User: Which surface of the DNA gyrase inhibitor from Cronobacter turicensis does this nanobody cover?

Target: MDYTIEHVLTRKIAGFHLVGPWEKTVPQGFEQLTLWVDNFHIQPQAWLAVYYDNPQQVAPEKLRADTVVEVPADFTLPENSVGVILTDLPGGQYAVARARVENHDFGTPWLAFFTRLHQDVRYQMAARPCFEIYLNDGKRDGYWEIDMYIPVQTSGE

Starting nanobody: QLQLVESGGGLVQAGGSMRLSCAASRNVAYQDVGWHRQAPGKQRELVAKIYFDLTGYADSVKGRFTISRDNTKNTVYLQMNSLKVEDTAVYYCAAIDGDDDKLYWGQGTQVTVSS

Predicted structure:
């Protein structure tokens, strides 16, 4: 799996914070997000999932994720945006890899990316969250293309 | 603030073995922990890293060095076998503190390999 190292800017994000098993909470979170976006006529710059935990180390009922859209830096929530968070997704150095996801198998490309990056001794993994950006509408197209982001720091820099 | 303390360095003959320890002041089980070295006149280089069970090694040490951890002691180890004169350096451990996302360094421990 090929990846590039990119310096990305901090993004303003809005959407829903989720706690629980990701196979249940993330789809539900995107349903809630879609309703909010449609009801308030939000203009998403991107659609993202943000992952705050390692599922191999955290019990499923405690797993944290966000389902969010990127919004302009000066965005404010519409009135009555019940349960919607507005926060920053930290910028910095990230390893970035593109994947095509079929049959809803997001796990296989993430594992491959994570495994490959840990063999690269130019970088240590940073503590910022991992995230993915959706490049197409997988419901319409029958597959997803995503960019996967893993935060890194350069040793000695 | 995360504190890291290296120990185990010293003088060793070429072909010998040495084990370095990095003791952390708090739990680093969920962080990428790395061993770096800096030889005289050279840039600091990452030689080994560990994240849970995933390990990575620089080509110059692969097959000779082994990184491991004991999470009950908040300690990461570097086992160095078949040492060469070129391995002479100050060895540092580095880890990211999850509270502030900053990389913290130990003070270093000298390893000197004599022929």
């Amino acid at each position: 799996m090929d990846y590039t190292i990119e310096h990305v800017l901090t993004r303003k994000i809005a959407g829903f914070h989720l706690v629980g098993p990701w196979e249940k909470t993330v789809p539900q979170g995107f349903e809630q997000l879609t309703l909010w976006v449609d009801n308030f006529h939000i203009q998403p710059q991107a659609w993202l999932a943000v992952y705050y935990d390692n599922p191999q180390q955290v019990a499923p009922e405690k797993l944290r994720a966000d389902t969010v859209v990127e919004v302009p830096a000066d965005f404010t929530l519409p009135e009555n945006s019940v349960g919607v968070i507005l926060t920053d997704l930290p910028g910095g150095q990230y390893a970035v890899a593109r994947a095509r996801v079929e049959n809803h198998d997001f796990g296989t490309p993430w594992l491959a990316f994570f495994t490959r990056l840990h063999q690269d001794v130019r970088y240590q993994m940073a503590a910022r969250p991992c995230f993915e950006i959706y490049l197409n509408d997988g419901k319409r197209d029958g597959y997803w293309e995503i960019d996967m982001y893993i935060p890194v720091q350069t040793s000695g820099e | 603030q995360l504190q890291l303390v290296e120990s185990g360095g010293g003088l060793v003959q070429a072909g010998g073995s040495m084990r370095l320890s990095c003791a952390a002041s708090r739990n680093v089980a969920y962080q990428d922990v790395g061993w770096h070295r800096q030889a005289p006149g050279k840039q600091r280089e990452l030689v080994a890293k560990i994240y849970f069970d995933l390990t990575g090694y620089a080509d110059s040490v692969k097959g000779r060095f082994t990184i491991s951890r004991d999470n009950t002691k908040n300690t990461v180890y570097l086992q160095m076998n078949s040492l060469k004169v070129e391995d002479t350096a100050v060895y540092y451990c580095a880890a990211i503190d999850g509270d502030d996302d900053k990389l913290y360094w130990g003070q270093g421990t000298q390893v000197t390999v004599s022929s």

Model: It covers the end of a helix, the strand and loops that follow it, the target's C-terminal stretch and a loop from earlier in the chain. All structures and effects on binding here come from a prediction model, so they are presumably reasonable guesses, but none is measured.

Numbering runs sequentially along each chain, not by an antibody scheme. The binder's Asp32 in CDR1, Lys49 in CDR2 and Asp101 in CDR3 form hydrogen bonds to the target's backbone, while its Tyr51 and Leu54 lie against target His118.

User: What does Y51F+L103K do as a first step?

Model: The design is predicted to bind better and becomes the parent, on which further replacements are made. In CDR2, Phe51 keeps tyrosine's contacts with target His118 and Met125, and its backbone gains a hydrogen bond to His118. In CDR3, Leu103 only grazes target Gln124 and Gln153, whereas lysine bonds to Gln124 and the backbone of Thr154. A hydrogen bond donor plausibly suits that polar patch, but the two replacements cannot be credited separately.

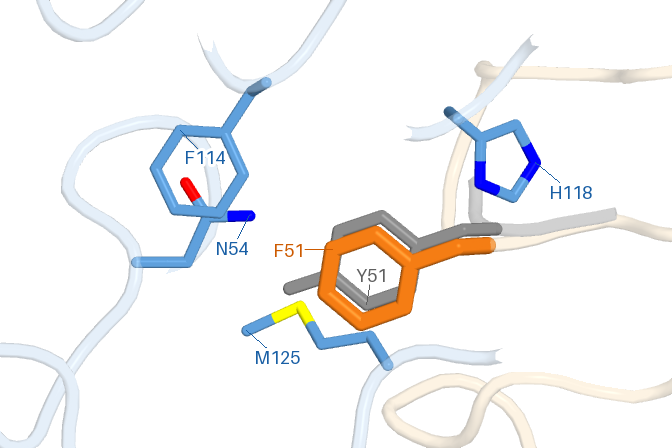
Y51F near target Asn54, Phe114, His118 and Met125, with the old side chain gray, the new one orange and target residues blue. Here and below, any dashes link polar atoms that lie close in one sampled model; the text follows the consensus of the predictions, so the two can differ.

User: What about A29L+D32V?

Model: This is a large predicted loss. Both positions are in CDR1, where Ala29 brushes target Gln57 and Asp32 hydrogen bonds to target Gln124 and the backbone of Met125. The variant has no reliable placement. Valine's side chain cannot form those bonds, though the bulkier leucine may also contribute.

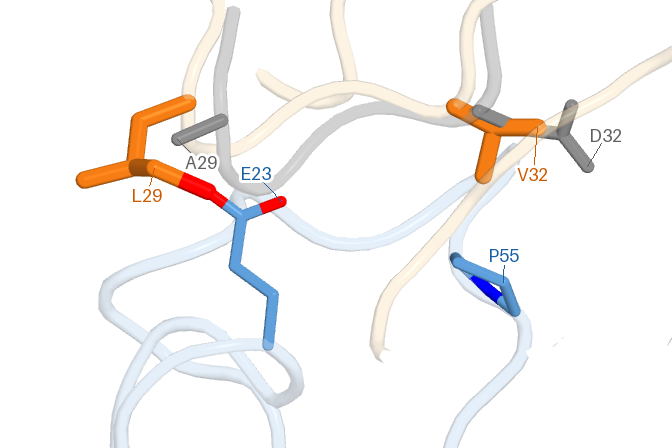
A29L+D32V with target Glu23 and Pro55, the old binder laid onto the new pose.

User: How does K49Y fare?

Model: It is predicted to bind far worse. Lys49 bonds to the backbone of target His118, Asp120 and Tyr123, around the end of the helix. An ammonium group suits such a cluster of carbonyl oxygens, and a rigid tyrosine probably cannot stand in for it. The variant's position is too uncertain to assign contacts.

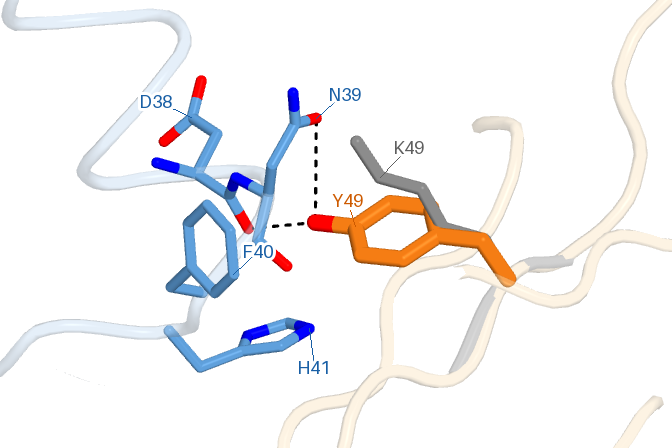
K49Y with target Asp38, Asn39, Phe40 and His41, the old binder superimposed on the new pose.

User: And K49N+F51E?

Model: That makes a much poorer predicted binder, with no dependable pose. Asparagine is shorter than lysine and neutral, while glutamate puts a charge where the Phe51 ring rests on target His118 and Met125. Either could be responsible.

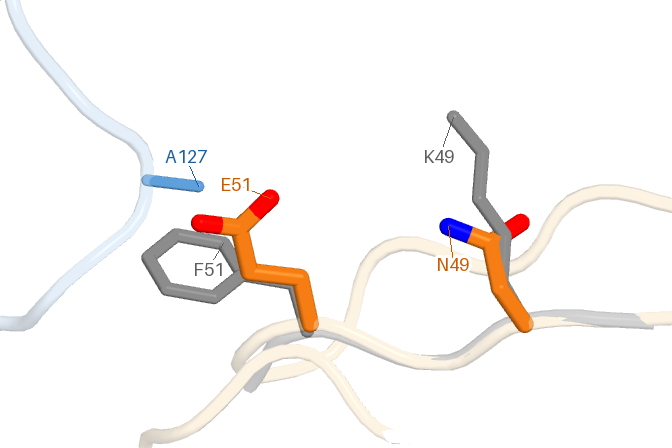
K49N+F51E with target Ala127, the old binder overlaid on the new pose.

User: What happens with I96Q?

Model: Predicted binding is far worse. Ile96 in CDR3 sits against target Gln124, Ala126 and Gln153, and with glutamine the complex is no longer placed with confidence. A compact, branched hydrophobe may fill this space or support the loop better than a flexible amide.

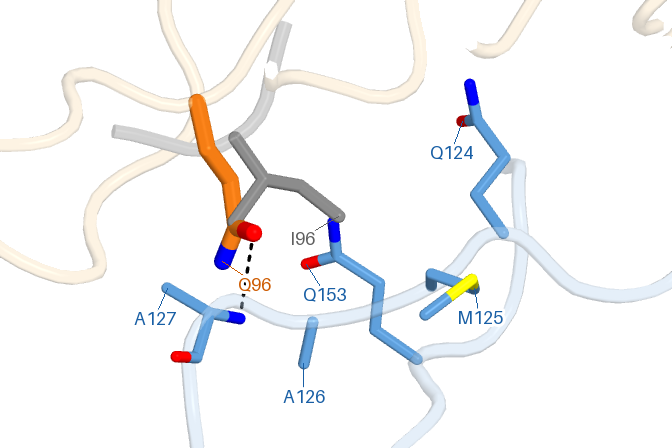
I96Q beside target Gln124, Met125, Ala126, Ala127 and Gln153.

User: What does F52M do?

Model: Predicted binding is about the same, so the parent keeps Phe52. This CDR2 ring touches target Gln56 and Gln57, and methionine touches Asn54 in the same loop instead. Elsewhere, binder Lys103 and Trp105 pick up contacts with target Glu157. The target loop seems to accept either nonpolar side chain.

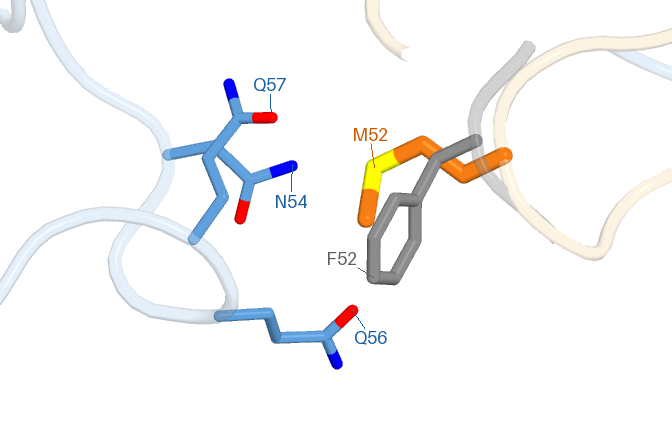
F52M beside target Asn54, Gln56 and Gln57.

User: How about Y57L?

Model: It is a poorer predicted binder. Tyrosine and leucine alike only skim target Val121 from this CDR2 position. Binder Phe52 loses its contact with target Gln57, while binder His36 gains a bond to the backbone of target Gly156. These shifts do not clearly explain the loss.

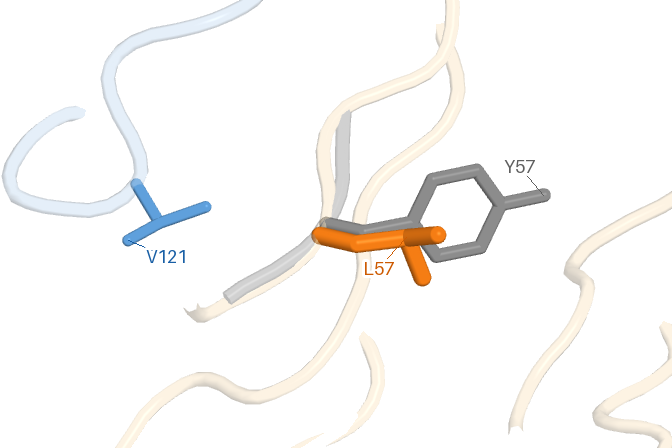
Y57L beside target Val121.

User: What comes of D101S?

Model: A large predicted loss follows. Asp101 bonds to the backbone of target Ala127 and forms a salt bridge with Arg128, while its own backbone bonds to target Gln153. Serine yields no trustworthy pose, probably because it lacks the carboxylate's charge and reach.

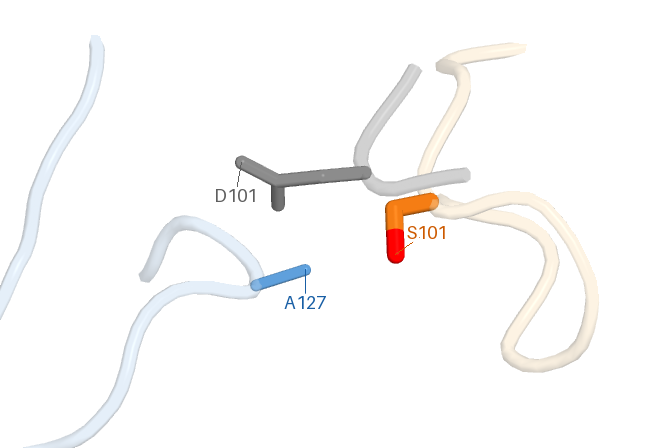
D101S with target Ala127, the old binder laid over the new pose.

User: And the step G56V?

Model: The variant is predicted to bind far worse. Gly56 in CDR2 lies just within reach of target His118, Gln119 and Val121. With valine the placement is uncertain, but a side chain here may crowd the helix end or distort the binder's backbone.

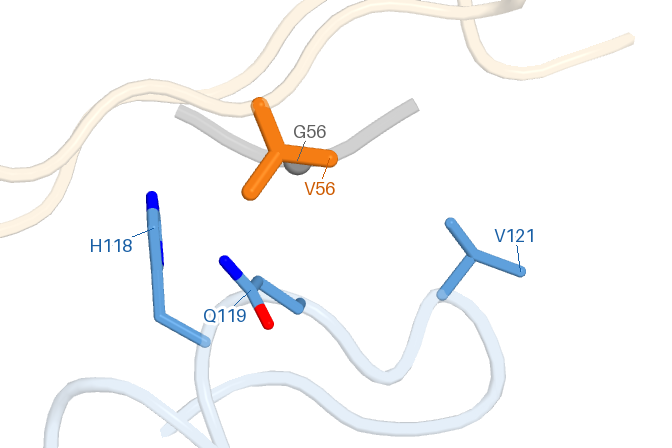
G56V beside target His118, Gln119 and Val121.

User: What is the effect of G98Y?

Model: It gives a much poorer predicted binder. Gly98 in CDR3 hardly touches target Ala127, and the variant has no reliable pose, so contacts explain little. The loop may need glycine's flexibility or small size.

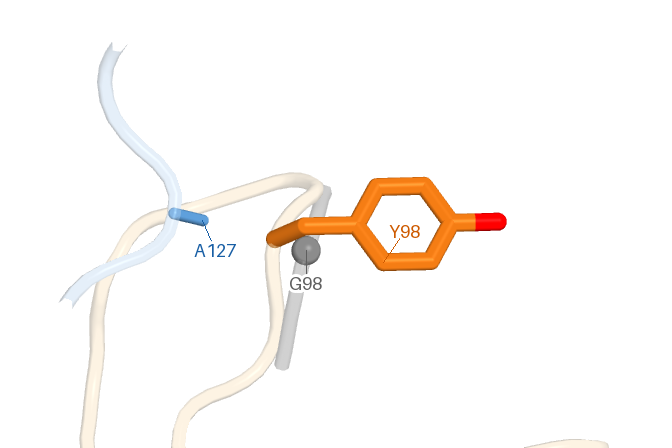
G98Y beside target Ala127.

User: How does K103H compare with the parent?

Model: It is predicted to bind worse. Histidine keeps the hydrogen bond to target Gln124, trades the backbone bond at Thr154 for one at Glu157, and lies against Gln153, Ser155 and Glu157. However, binder Asp32 loses packing against target Met125, as does binder Ile96 against target Ala126 and Gln153. The shorter ring may make its contacts at its neighbors' expense.

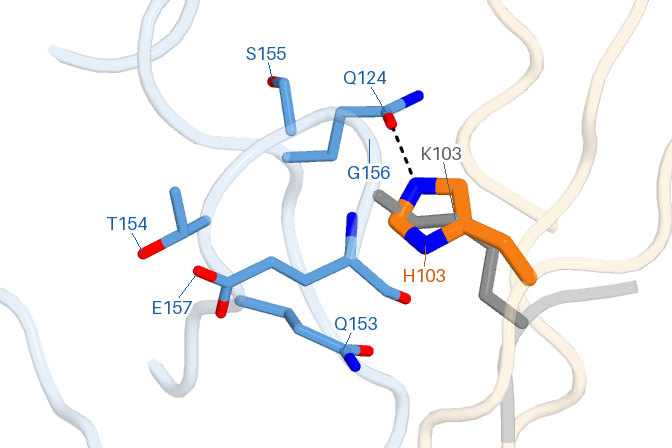
K103H among target Gln124 and Gln153 through Glu157.

User: What about K102S?

Model: There is no real predicted change, and Lys102 stays. This CDR3 lysine only brushes target Gln153, and serine makes no steady contact. Small shifts elsewhere go both ways: binder Asp101 gains a bond to the backbone of target Arg128, and binder Lys103 loses its bond to target Thr154. Position 102 appears peripheral.

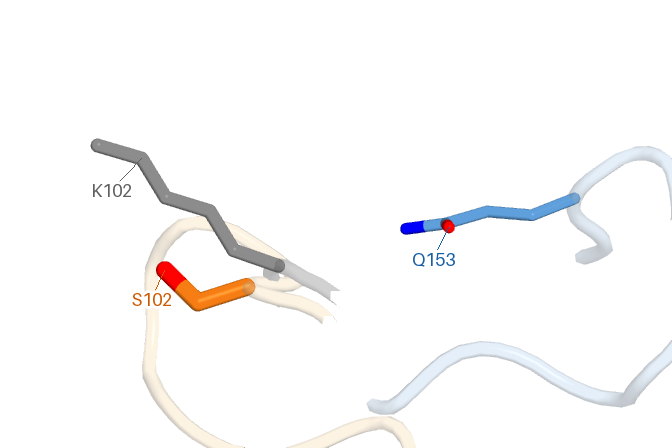
K102S beside target Gln153.

User: What does K49N+F52T give?

Model: The predicted loss is large, and the binder's position becomes uncertain. Asparagine probably cannot reproduce lysine's backbone bonds, and threonine offers target Gln56 and Gln57 less surface than phenylalanine. Neither is isolated here, although every variant lacking Lys49 so far fares badly.

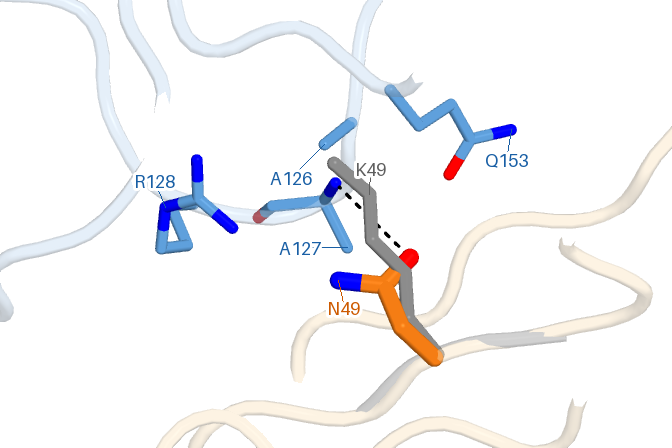
K49N with target Ala126, Ala127, Arg128 and Gln153, the old binder superimposed on the new pose.

User: And K103R?

Model: This is a better predicted binder and becomes the parent. Arginine keeps lysine's bonds to target Gln124 and the Thr154 backbone and adds one to the Glu157 backbone. In the binder's framework, His36 gains a bond to the backbone of target Gly156, and Leu46 meets target Gln124. A long side chain with several donors seems able to span backbone sites that lysine and histidine reach only singly.

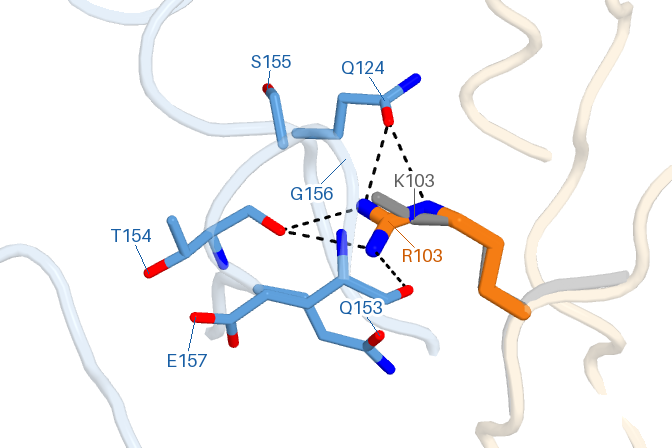
K103R among target Gln124 and Gln153 through Glu157.

User: How does D32E+R103K fare?

Model: It is predicted to bind far worse, with no dependable pose. Glutamate lengthens the acidic side chain facing target Gln124 and Met125, and lysine undoes the previous step. Since Lys103 supports a pose alongside Asp32, suspicion falls on glutamate, though the reversal probably adds to the loss.

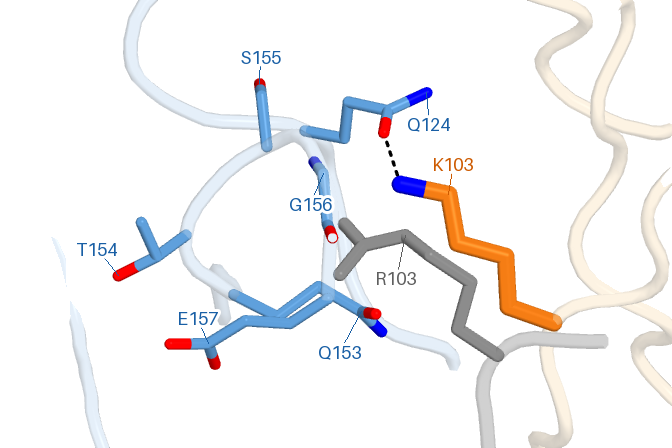
R103K among target Gln124 and Gln153 through Glu157.

User: What happens with D32Q?

Model: It brings a predicted gain and is carried into the parent. Gln32 still lies against target Gln124 and Met125 and bonds to the Met125 backbone, but drops aspartate's hydrogen bond to Gln124. Binder Leu54 now reaches target Thr115, binder Asp101 meets target Ala126, and binder Ile96 shifts from target Ala126 and Gln153 to Gln124. Glutamine is about as long as glutamate, so its advantage may lie in the neutral amide, which can both donate and accept bonds along a strand.

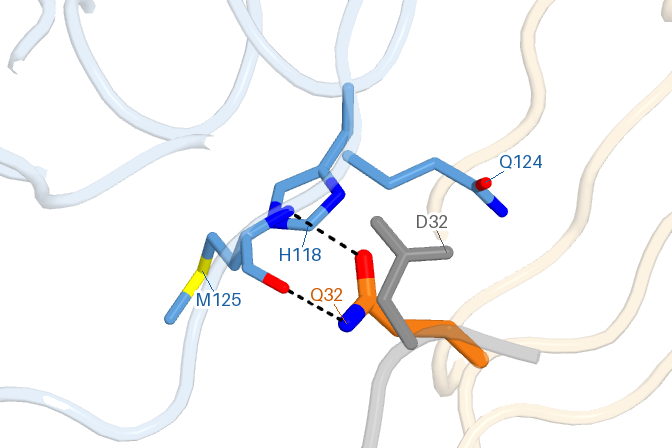
D32Q beside target His118, Gln124 and Met125.

User: What about Q32P+F51Y?

Model: The result is a much poorer predicted binder that cannot be placed reliably. Proline cannot make glutamine's bond to the backbone of target Met125, and it constrains the loop. Tyrosine returns a hydroxyl to the ring beside target His118 and Met125. The starting design accommodates Tyr51, so proline is the likelier cause, but this step does not separate them.

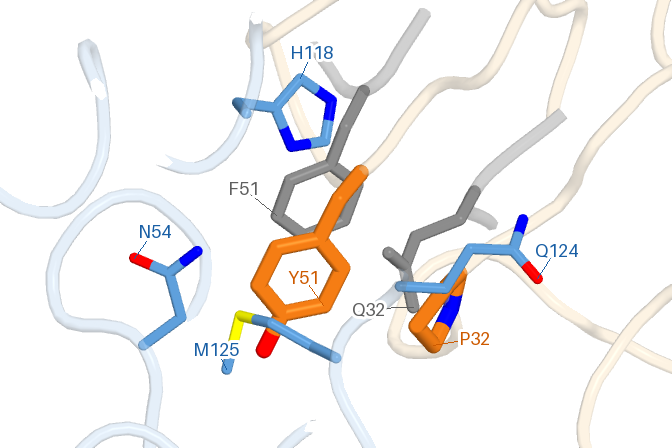
Q32P+F51Y near target Asn54, His118, Gln124 and Met125.

User: What does G56A do?

Model: It is predicted to bind far worse. Alanine presses against target His118 and Gln119, which glycine only grazes. Binder Lys49 moves a backbone bond from target Leu117 to His118, binder Phe51 loses its packing on that histidine, and binder Leu46 leaves target Gln124. New contacts from binder Phe52 and Leu54 do not compensate. Together with G56V, this suggests that even a methyl group disturbs the fit at the helix end.

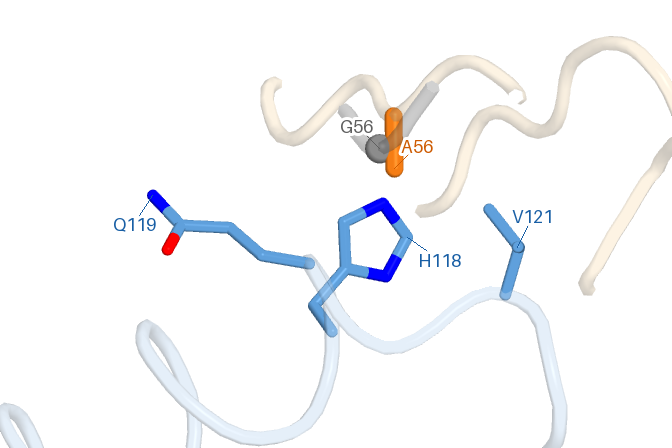
G56A beside target His118, Gln119 and Val121.

User: Which design is best overall?

Model: It is the one carrying D32Q+Y51F+L103R. It is predicted to bind far better than the start, although its modelled interface is only moderately confident.

Final nanobody: QLQLVESGGGLVQAGGSMRLSCAASRNVAYQQVGWHRQAPGKQRELVAKIFFDLTGYADSVKGRFTISRDNTKNTVYLQMNSLKVEDTAVYYCAAIDGDDDKRYWGQGTQVTVSS

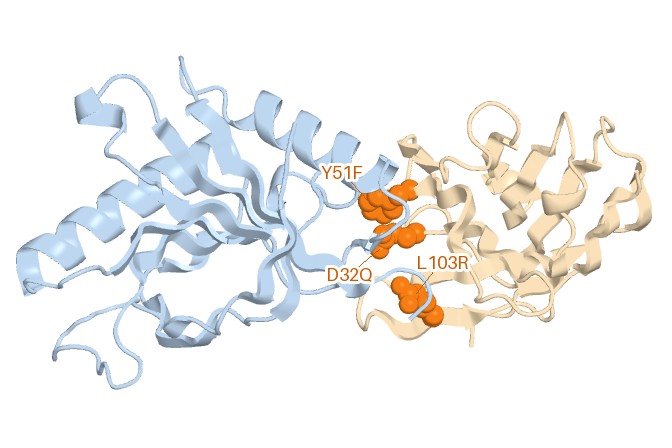
The whole final complex, with the target pale blue, the binder pale orange and the side chains that differ from the start as orange spheres.

User: What does this target want from a binder?

Model: The predictions favor polar side chains that reach its exposed backbone. On the binder, that means lysine at 49 for the helix end, glutamine at 32 for target Met125, aspartate at 101 for target Ala127, and arginine at 103 for target Gln124 and the C-terminal stretch.

They also favor nonpolar packing around those bonds, with binder Phe51 and Leu54 against target His118 and binder Leu46 and Ile96 against target Gln124. Methionine at binder position 52 and serine at 102 are tolerated without a predicted gain.

They disfavor replacing the binder's Lys49 or Asp101, making Ile96 polar, swapping Tyr57 for leucine, or putting histidine at 103. Valine, glutamate and proline at 32 are suspect, though seen only in pairs. Binder positions 56 and 98 are best predicted as glycine, despite how little they touch the target.